Designing a minibinder for the sensory rhodopsin transducer

The target is the sensory rhodopsin transducer from Pseudomonadota.

Target sequence: MSEALGKKVWAFPDAFLPAKGHPYKTTNHGDQFSHESLCIINYDKNSAEIVLDFLYEDQDPIENYIFTMKGKRSIHLRLDDIEINNQKLPREKPYSIVLKSNINVVAQLSRLDTTSEHNAFMTAMGWGSDV

Starting binder: MVEAEVFNLGDDRALVRLSDDDYKLAQVIKKKGDSFEVIRSDPNTSEESLKRFSNYSVDYEKIGDEFEVIVRQ

All structures and binding changes described here are computational predictions, not experimental observations.

1. Is the interaction with the target likely to be reinforced by L15P+R40Y? In the starting binder, our first parent sequence, strand residue L15 rests on target E49 and V51. Binder R40 lies against target I66 and hydrogen-bonds to N85 and the N64 backbone. Result: No, likely severely undermined. No reliable binding pose emerges. Proline may disrupt the strand, and tyrosine cannot reproduce arginine's hydrogen bonding.

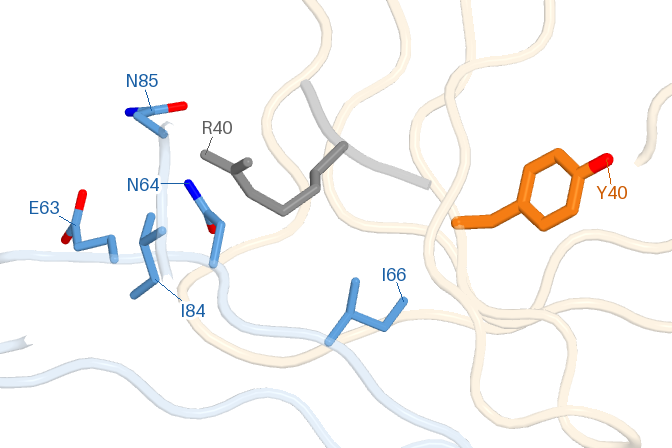
R40Y laid onto the parent's pose, with the old side chain gray, the new one orange, and target residues including N64, I66 and N85 blue. In every panel, a dashed line is a polar contact in that particular model; the text goes by what most predictions agree on, which may be fewer bonds.

2. Compared with the parent sequence, does F7W+R40K improve predicted binding? Binder F7 touches target K8, S101 and N102, while R40 reaches N64, I66 and N85. Result: No, predicted binding declines. W7 keeps only N102, and K40 only the bond to N85. Binder L9 and L15 also leave target V51, and R17 loses its bond to S47. Keeping the positive charge at 40 may not be enough.

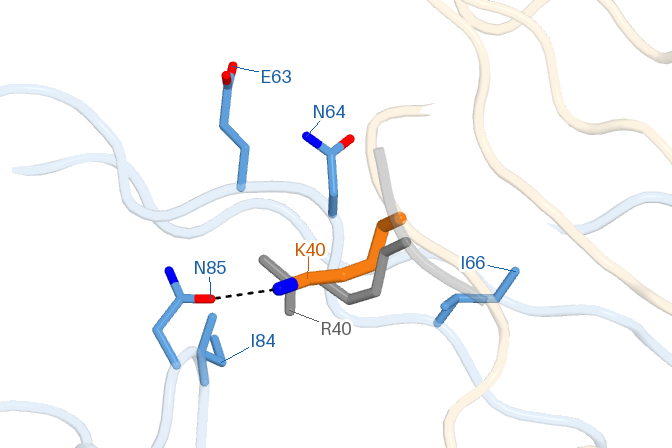
R40K beside target N64, I66 and N85.

3. Is modelled binding worse or better with D42H+P43Q? Binder loop residue D42 touches target F67 and hydrogen-bonds to T68, but sits near the like-charged E49. Binder P43 just grazes target I66. Result: Much worse in the model, which cannot place the candidate confidently. Histidine removes the negative charge but may be too bulky here.

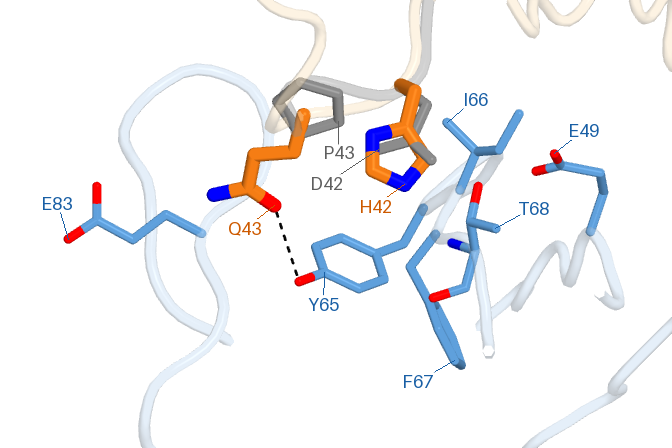
D42H+P43Q near target E49, I66, F67 and T68.

4. Can I order L9A+R40K without expecting to lose binding? Binder L9 leans on target V51 and K100 and hydrogen-bonds to K100 through backbone. R40 spans target N64, I66 and N85. Result: No, binding likely drops sharply, and the pose becomes uncertain. Candidate 2 kept a pose with K40, so losing leucine's nonpolar bulk may add to the damage.

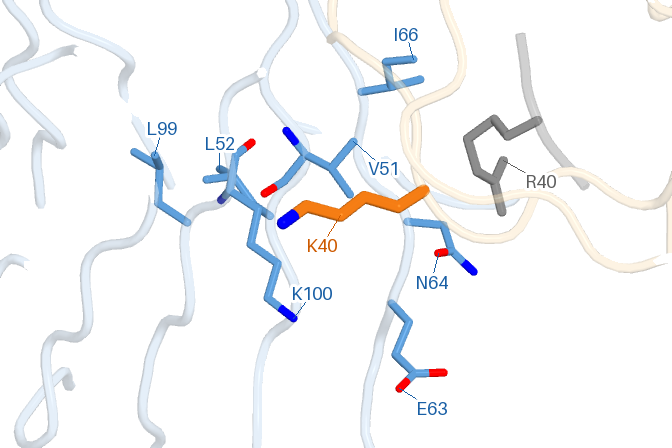
R40K laid onto the parent's pose near target E63, N64 and I66.

5. Is the interaction likely to be reinforced by D42S+P43K? Binder D42 bonds to target T68 at the price of approaching E49, and P43 hardly reaches I66. Result: Yes, likely reinforced, and this candidate becomes the parent sequence. S42 keeps the T68 bonds and touches target I66 and F67. K43 meets target Y65 and forms a backbone-to-backbone hydrogen bond with I66. Binder N44 now engages target T68, though L15 leaves V51. Serine plausibly relieves repulsion, while replacing proline supplies a backbone NH, but neither mutation is tested alone.

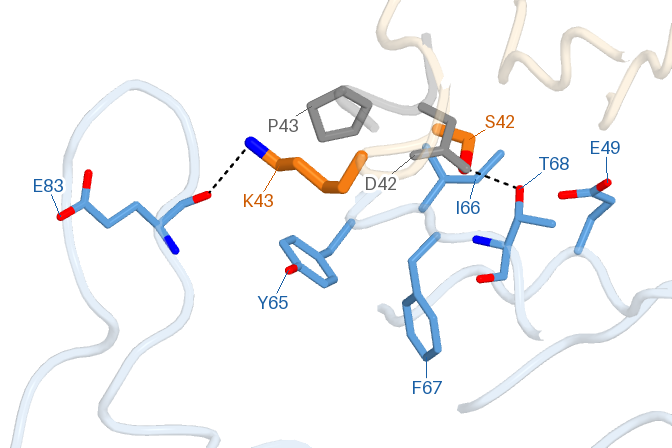
D42S+P43K with target E49, Y65, I66, F67 and T68.

6. Against the new parent sequence, does L9V+Q27E+K43R improve predicted binding? Binder L9 holds target K100, Q27 brushes I66, and K43 engages Y65 and I66. Result: No, predicted binding declines steeply, with no dependable pose. Valine may be too short, or the added glutamate unwelcome near acidic target residues, but the three effects cannot be separated.

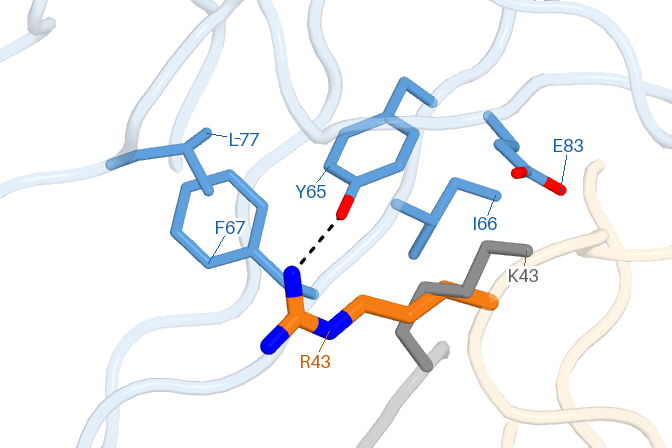
K43R near target Y65, I66 and F67.

7. Is modelled binding worse or better with L15Y+N44L? Binder L15 rests on target E49, and loop residue N44 touches T68 and hydrogen-bonds to its backbone. Result: Far worse, and the predicted arrangement is unreliable. Tyrosine may crowd the interface, and leucine's side chain cannot form hydrogen bonds.

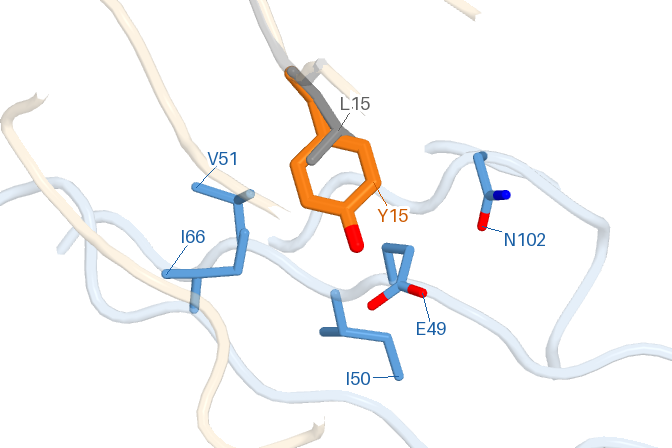
L15Y laid onto the parent's pose near target E49, V51 and I66.

8. Can I order L15I+R17H+R40F without expecting to lose binding? Binder L15 touches target E49, R17 forms a salt bridge with E49 and hydrogen-bonds to S47, and R40 bonds to N64 and N85. Result: No, binding likely drops a long way. The model settles on no pose, plausibly because two far-reaching, charged hydrogen-bond donors disappear together.

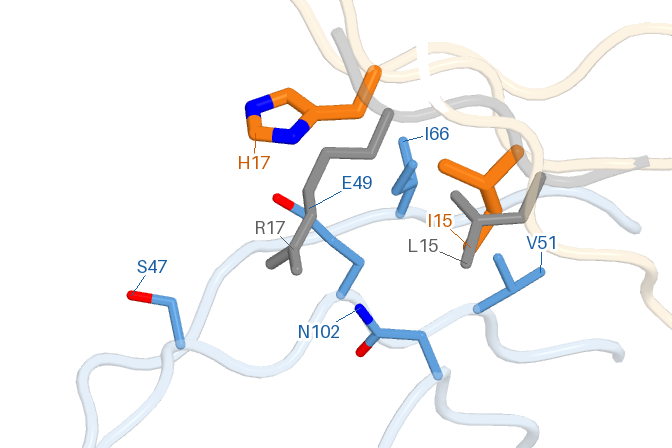
L15I+R17H beside target S47, E49 and V51.

9. Is the interaction likely to be reinforced by R17T+V28I? Binder R17 grips target S47 and E49, while strand residue V28 sits against V51, N64 and I66. Result: No, likely undermined. I28 touches the same three residues. T17 still meets E49 but loses the salt bridge and the S47 bonds, which is the likelier cause.

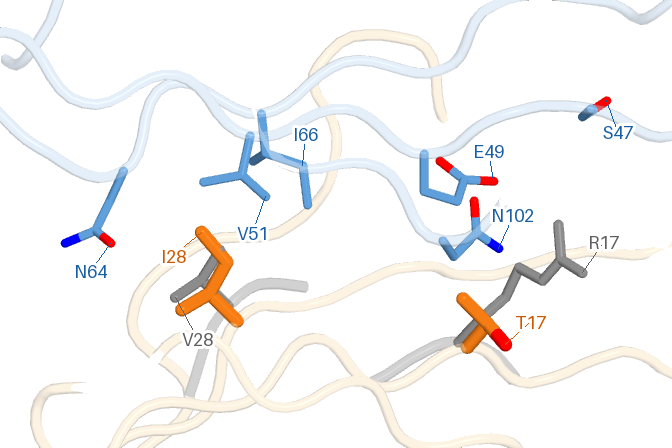
R17T+V28I with target S47, E49, V51, N64 and I66.

10. Compared with the parent sequence, does Y23L+K43L improve predicted binding? Binder Y23 has no lasting target contact, whereas K43 meets target Y65 and the I66 backbone. Result: No, predicted binding falls heavily and no convincing pose remains. Leucine could still make the backbone bond, so the contacts leave this unexplained.

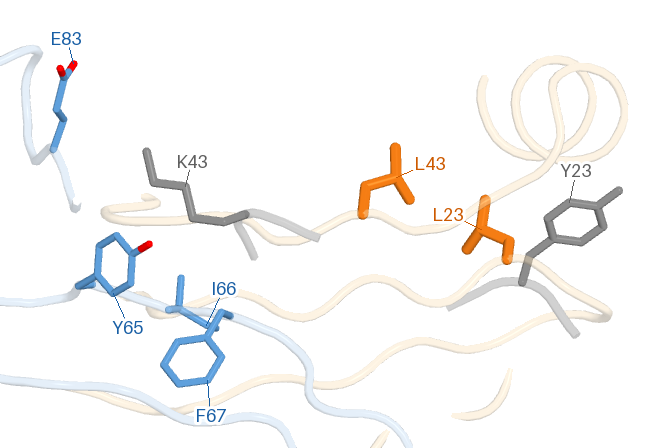
Y23L+K43L laid onto the parent's pose, with target Y65, I66 and F67.

11. Is modelled binding worse or better with R17S+R40Y? Binder R17 bonds to target S47 and E49, and R40 to N64 and N85. Result: Much worse in the model, with the binder's placement in doubt. As in candidate 8, both arginines go, and their replacements probably cannot rebuild those polar links.

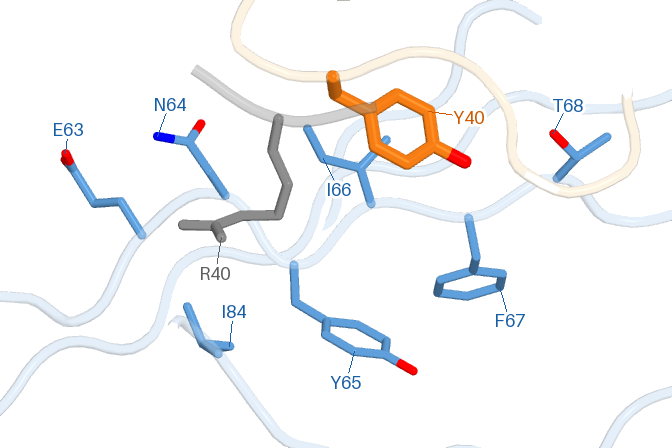
R40Y near target E63, N64 and I66.

12. Can I order R17H+S42M without expecting to lose binding? Binder R17 pairs with target E49, and S42 nestles against I66 and F67 while bonding to T68. Result: No, binding likely drops sharply, without a trustworthy pose. Mostly neutral histidine is a poor salt-bridge partner, and methionine may overfill serine's space.

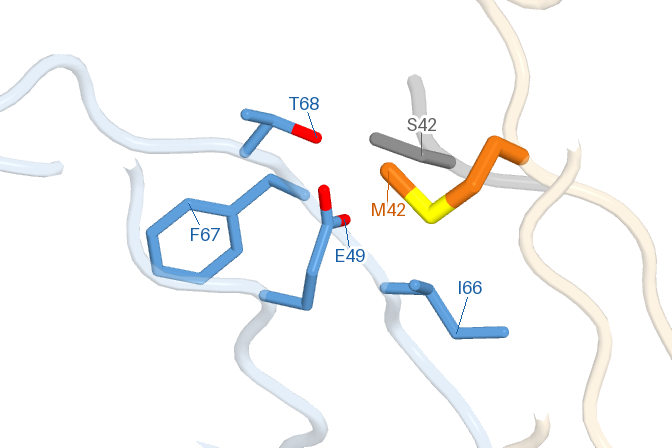
S42M beside target I66, F67 and T68.

13. Is the interaction likely to be reinforced by R13S+L15Y+N44S? Binder R13, on a strand, forms a salt bridge with target D53 and bonds to N64, despite the like-charged K100 nearby. Binder L15 touches target E49, and N44 bonds to T68. Result: No, likely greatly undermined, and no clear pose appears. Losing the salt bridge may outweigh any relief near K100, and Y15 may again be too large.

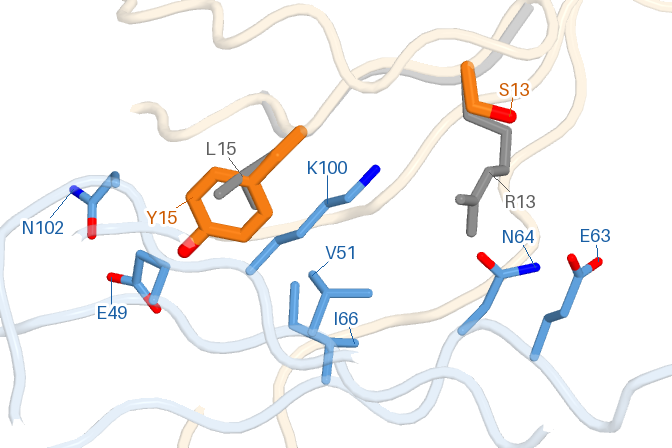
R13S+L15Y laid onto the parent's pose among target E49, V51, N64 and K100.

14. Compared with the parent sequence, does R13Y+A26V+Q27T improve predicted binding? Binder R13 links to target D53 and N64, A26 lies against E49, and Q27 skims I66. Result: No, predicted binding declines steeply and the pose is unresolved. Tyrosine cannot supply the charge that D53 pairs with, and valine may crowd E49.

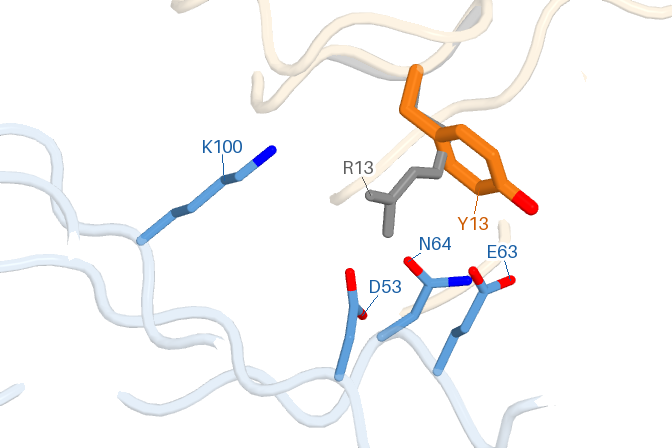
R13Y laid onto the parent's pose near target D53, N64 and K100.

15. Is modelled binding worse or better with Y23H+V38R+R40A? Binder Y23 and V38 have no persistent target partners, while R40 contacts target N64, I66 and N85. Result: Far worse in the model, although a pose survives. H23 and R38 find no partners either. A40 keeps only I66, and binder R17 loses its bond to the target's S47 backbone. The missing hydrogen bonds probably matter, though the other two mutations could act indirectly.

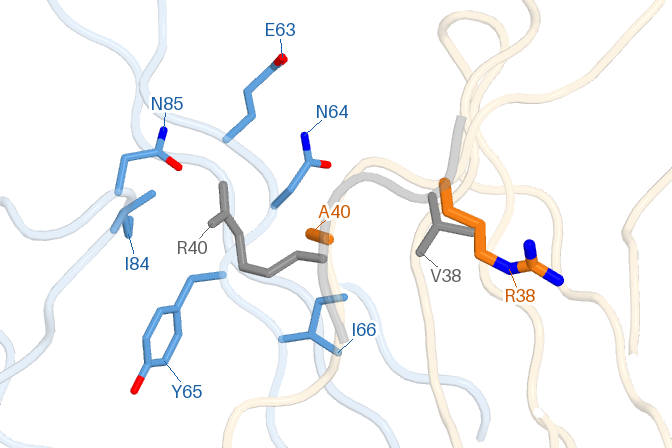
V38R+R40A near target N64, I66 and N85.

16. Can I order R13Y+A26M+S42N without expecting to lose binding? Binder R13 pairs with target D53, A26 touches E49, and S42 bonds to T68. Result: No, binding likely drops heavily, with no credible pose. A salt bridge is removed while two small residues grow, and any of these changes could spoil the fit.

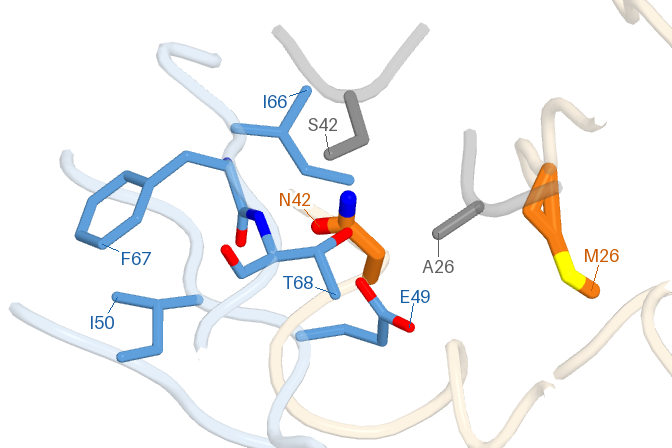
A26M+S42N laid onto the parent's pose beside target E49, F67 and T68.

17. Is the interaction likely to be reinforced by E3K+S49D+I70T? Binder E3 and I70 lie on strands and binder S49 on a helix, none in regular contact with the target. Result: Yes, likely reinforced, so this candidate becomes the parent sequence. The new residues also stay off the target, but binder R40 gains a hydrogen bond to the target's E63 backbone. The effect is presumably indirect, and the contacts do not show which mutation causes it.

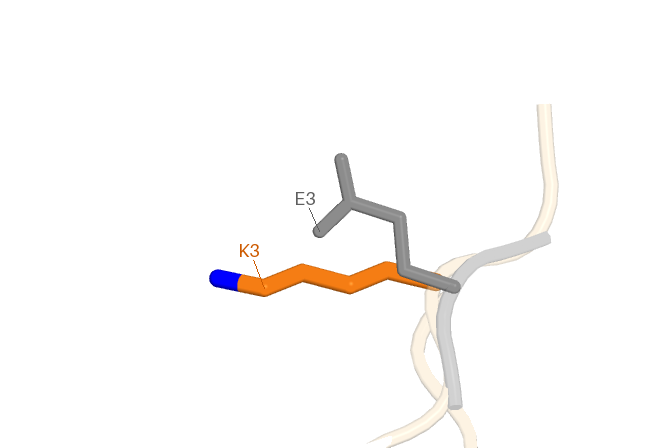
E3K, with no target residue close enough to be drawn.

18. Against this parent sequence, does F7M+R40A improve predicted binding? Binder F7 touches target N102, and R40 lies on I66 while bonding to N85 and the E63 and N64 backbones. Result: No, predicted binding declines. M7 spreads over target K100, S101 and N102, and binder L9 and L15 regain V51. However, A40 merely touches N64, and binder A26, V28 and I39 each lose a contact. The new packing apparently cannot make up for these losses and arginine's hydrogen bonds.

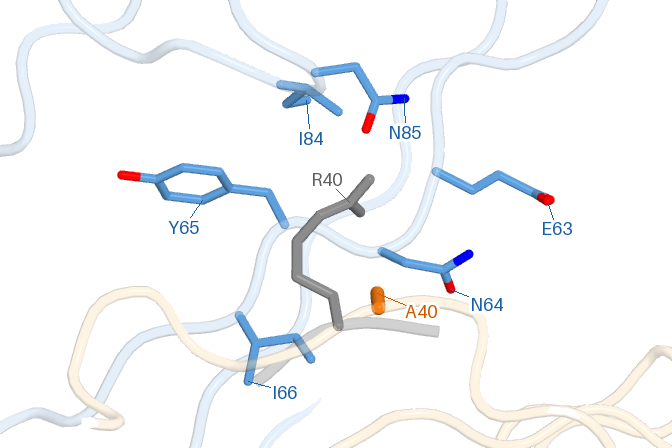
R40A near target E63, N64, I66 and N85.

19. Is modelled binding worse or better with L15I+N44L? Binder L15 rests on target E49, and N44 bonds to the T68 backbone. Result: Worse in the model. I15 adds target V51 and I66, and binder D11 moves away from the like-charged E63. Yet L44 lets go of the target, binder V28 leaves V51, and R40 loses its E63 bond. The lost hydrogen bonds may outweigh the added nonpolar contact.

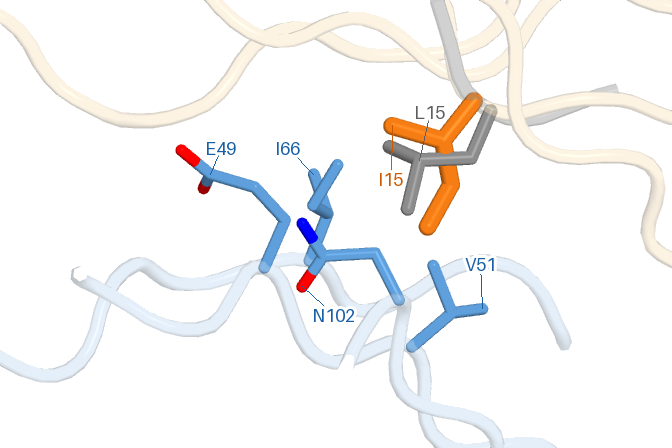
L15I among target E49, V51 and I66.

The best design is candidate 17, which carries E3K+D42S+P43K+S49D+I70T. It has a confidently modelled interface and is predicted to bind far better than the starting binder.

Final binder: MVKAEVFNLGDDRALVRLSDDDYKLAQVIKKKGDSFEVIRSSKNTSEEDLKRFSNYSVDYEKIGDEFEVTVRQ

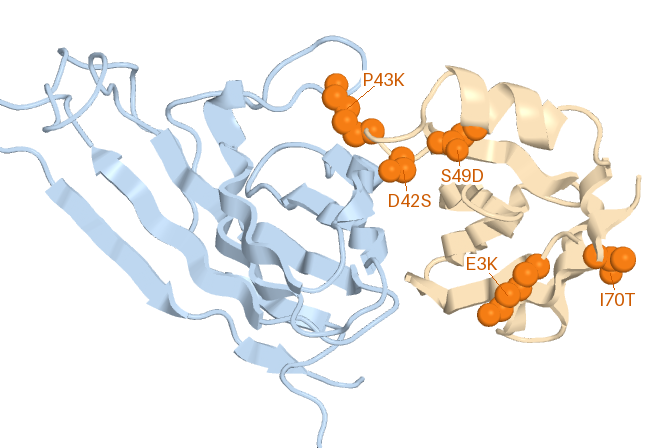
The final complex, with the target pale blue, the binder pale orange and the side chains that differ from the start as orange spheres.

The predictions favor three binder arginines: R13 for target D53 and N64, R17 for target S47 and E49, and R40 for target N85 and the E63 and N64 backbones. Every candidate that replaces one fares worse, although other mutations always come along. They also favor keeping the binder's nonpolar contacts: F7 on target N102, L9 on K100, L15 and the small A26 on E49, V28 on V51 and I66, and I39 on N64.

In the binder loop facing target I66 to T68, the predictions favor a small, neutral hydrogen-bonding residue at 42, lysine with its backbone NH at 43, and asparagine at 44. They argue against negative charge or bulk at 42, shorter side chains at 9, proline or tyrosine at 15, aromatic rings in place of the arginines, and giving up hydrogen bonds for extra packing.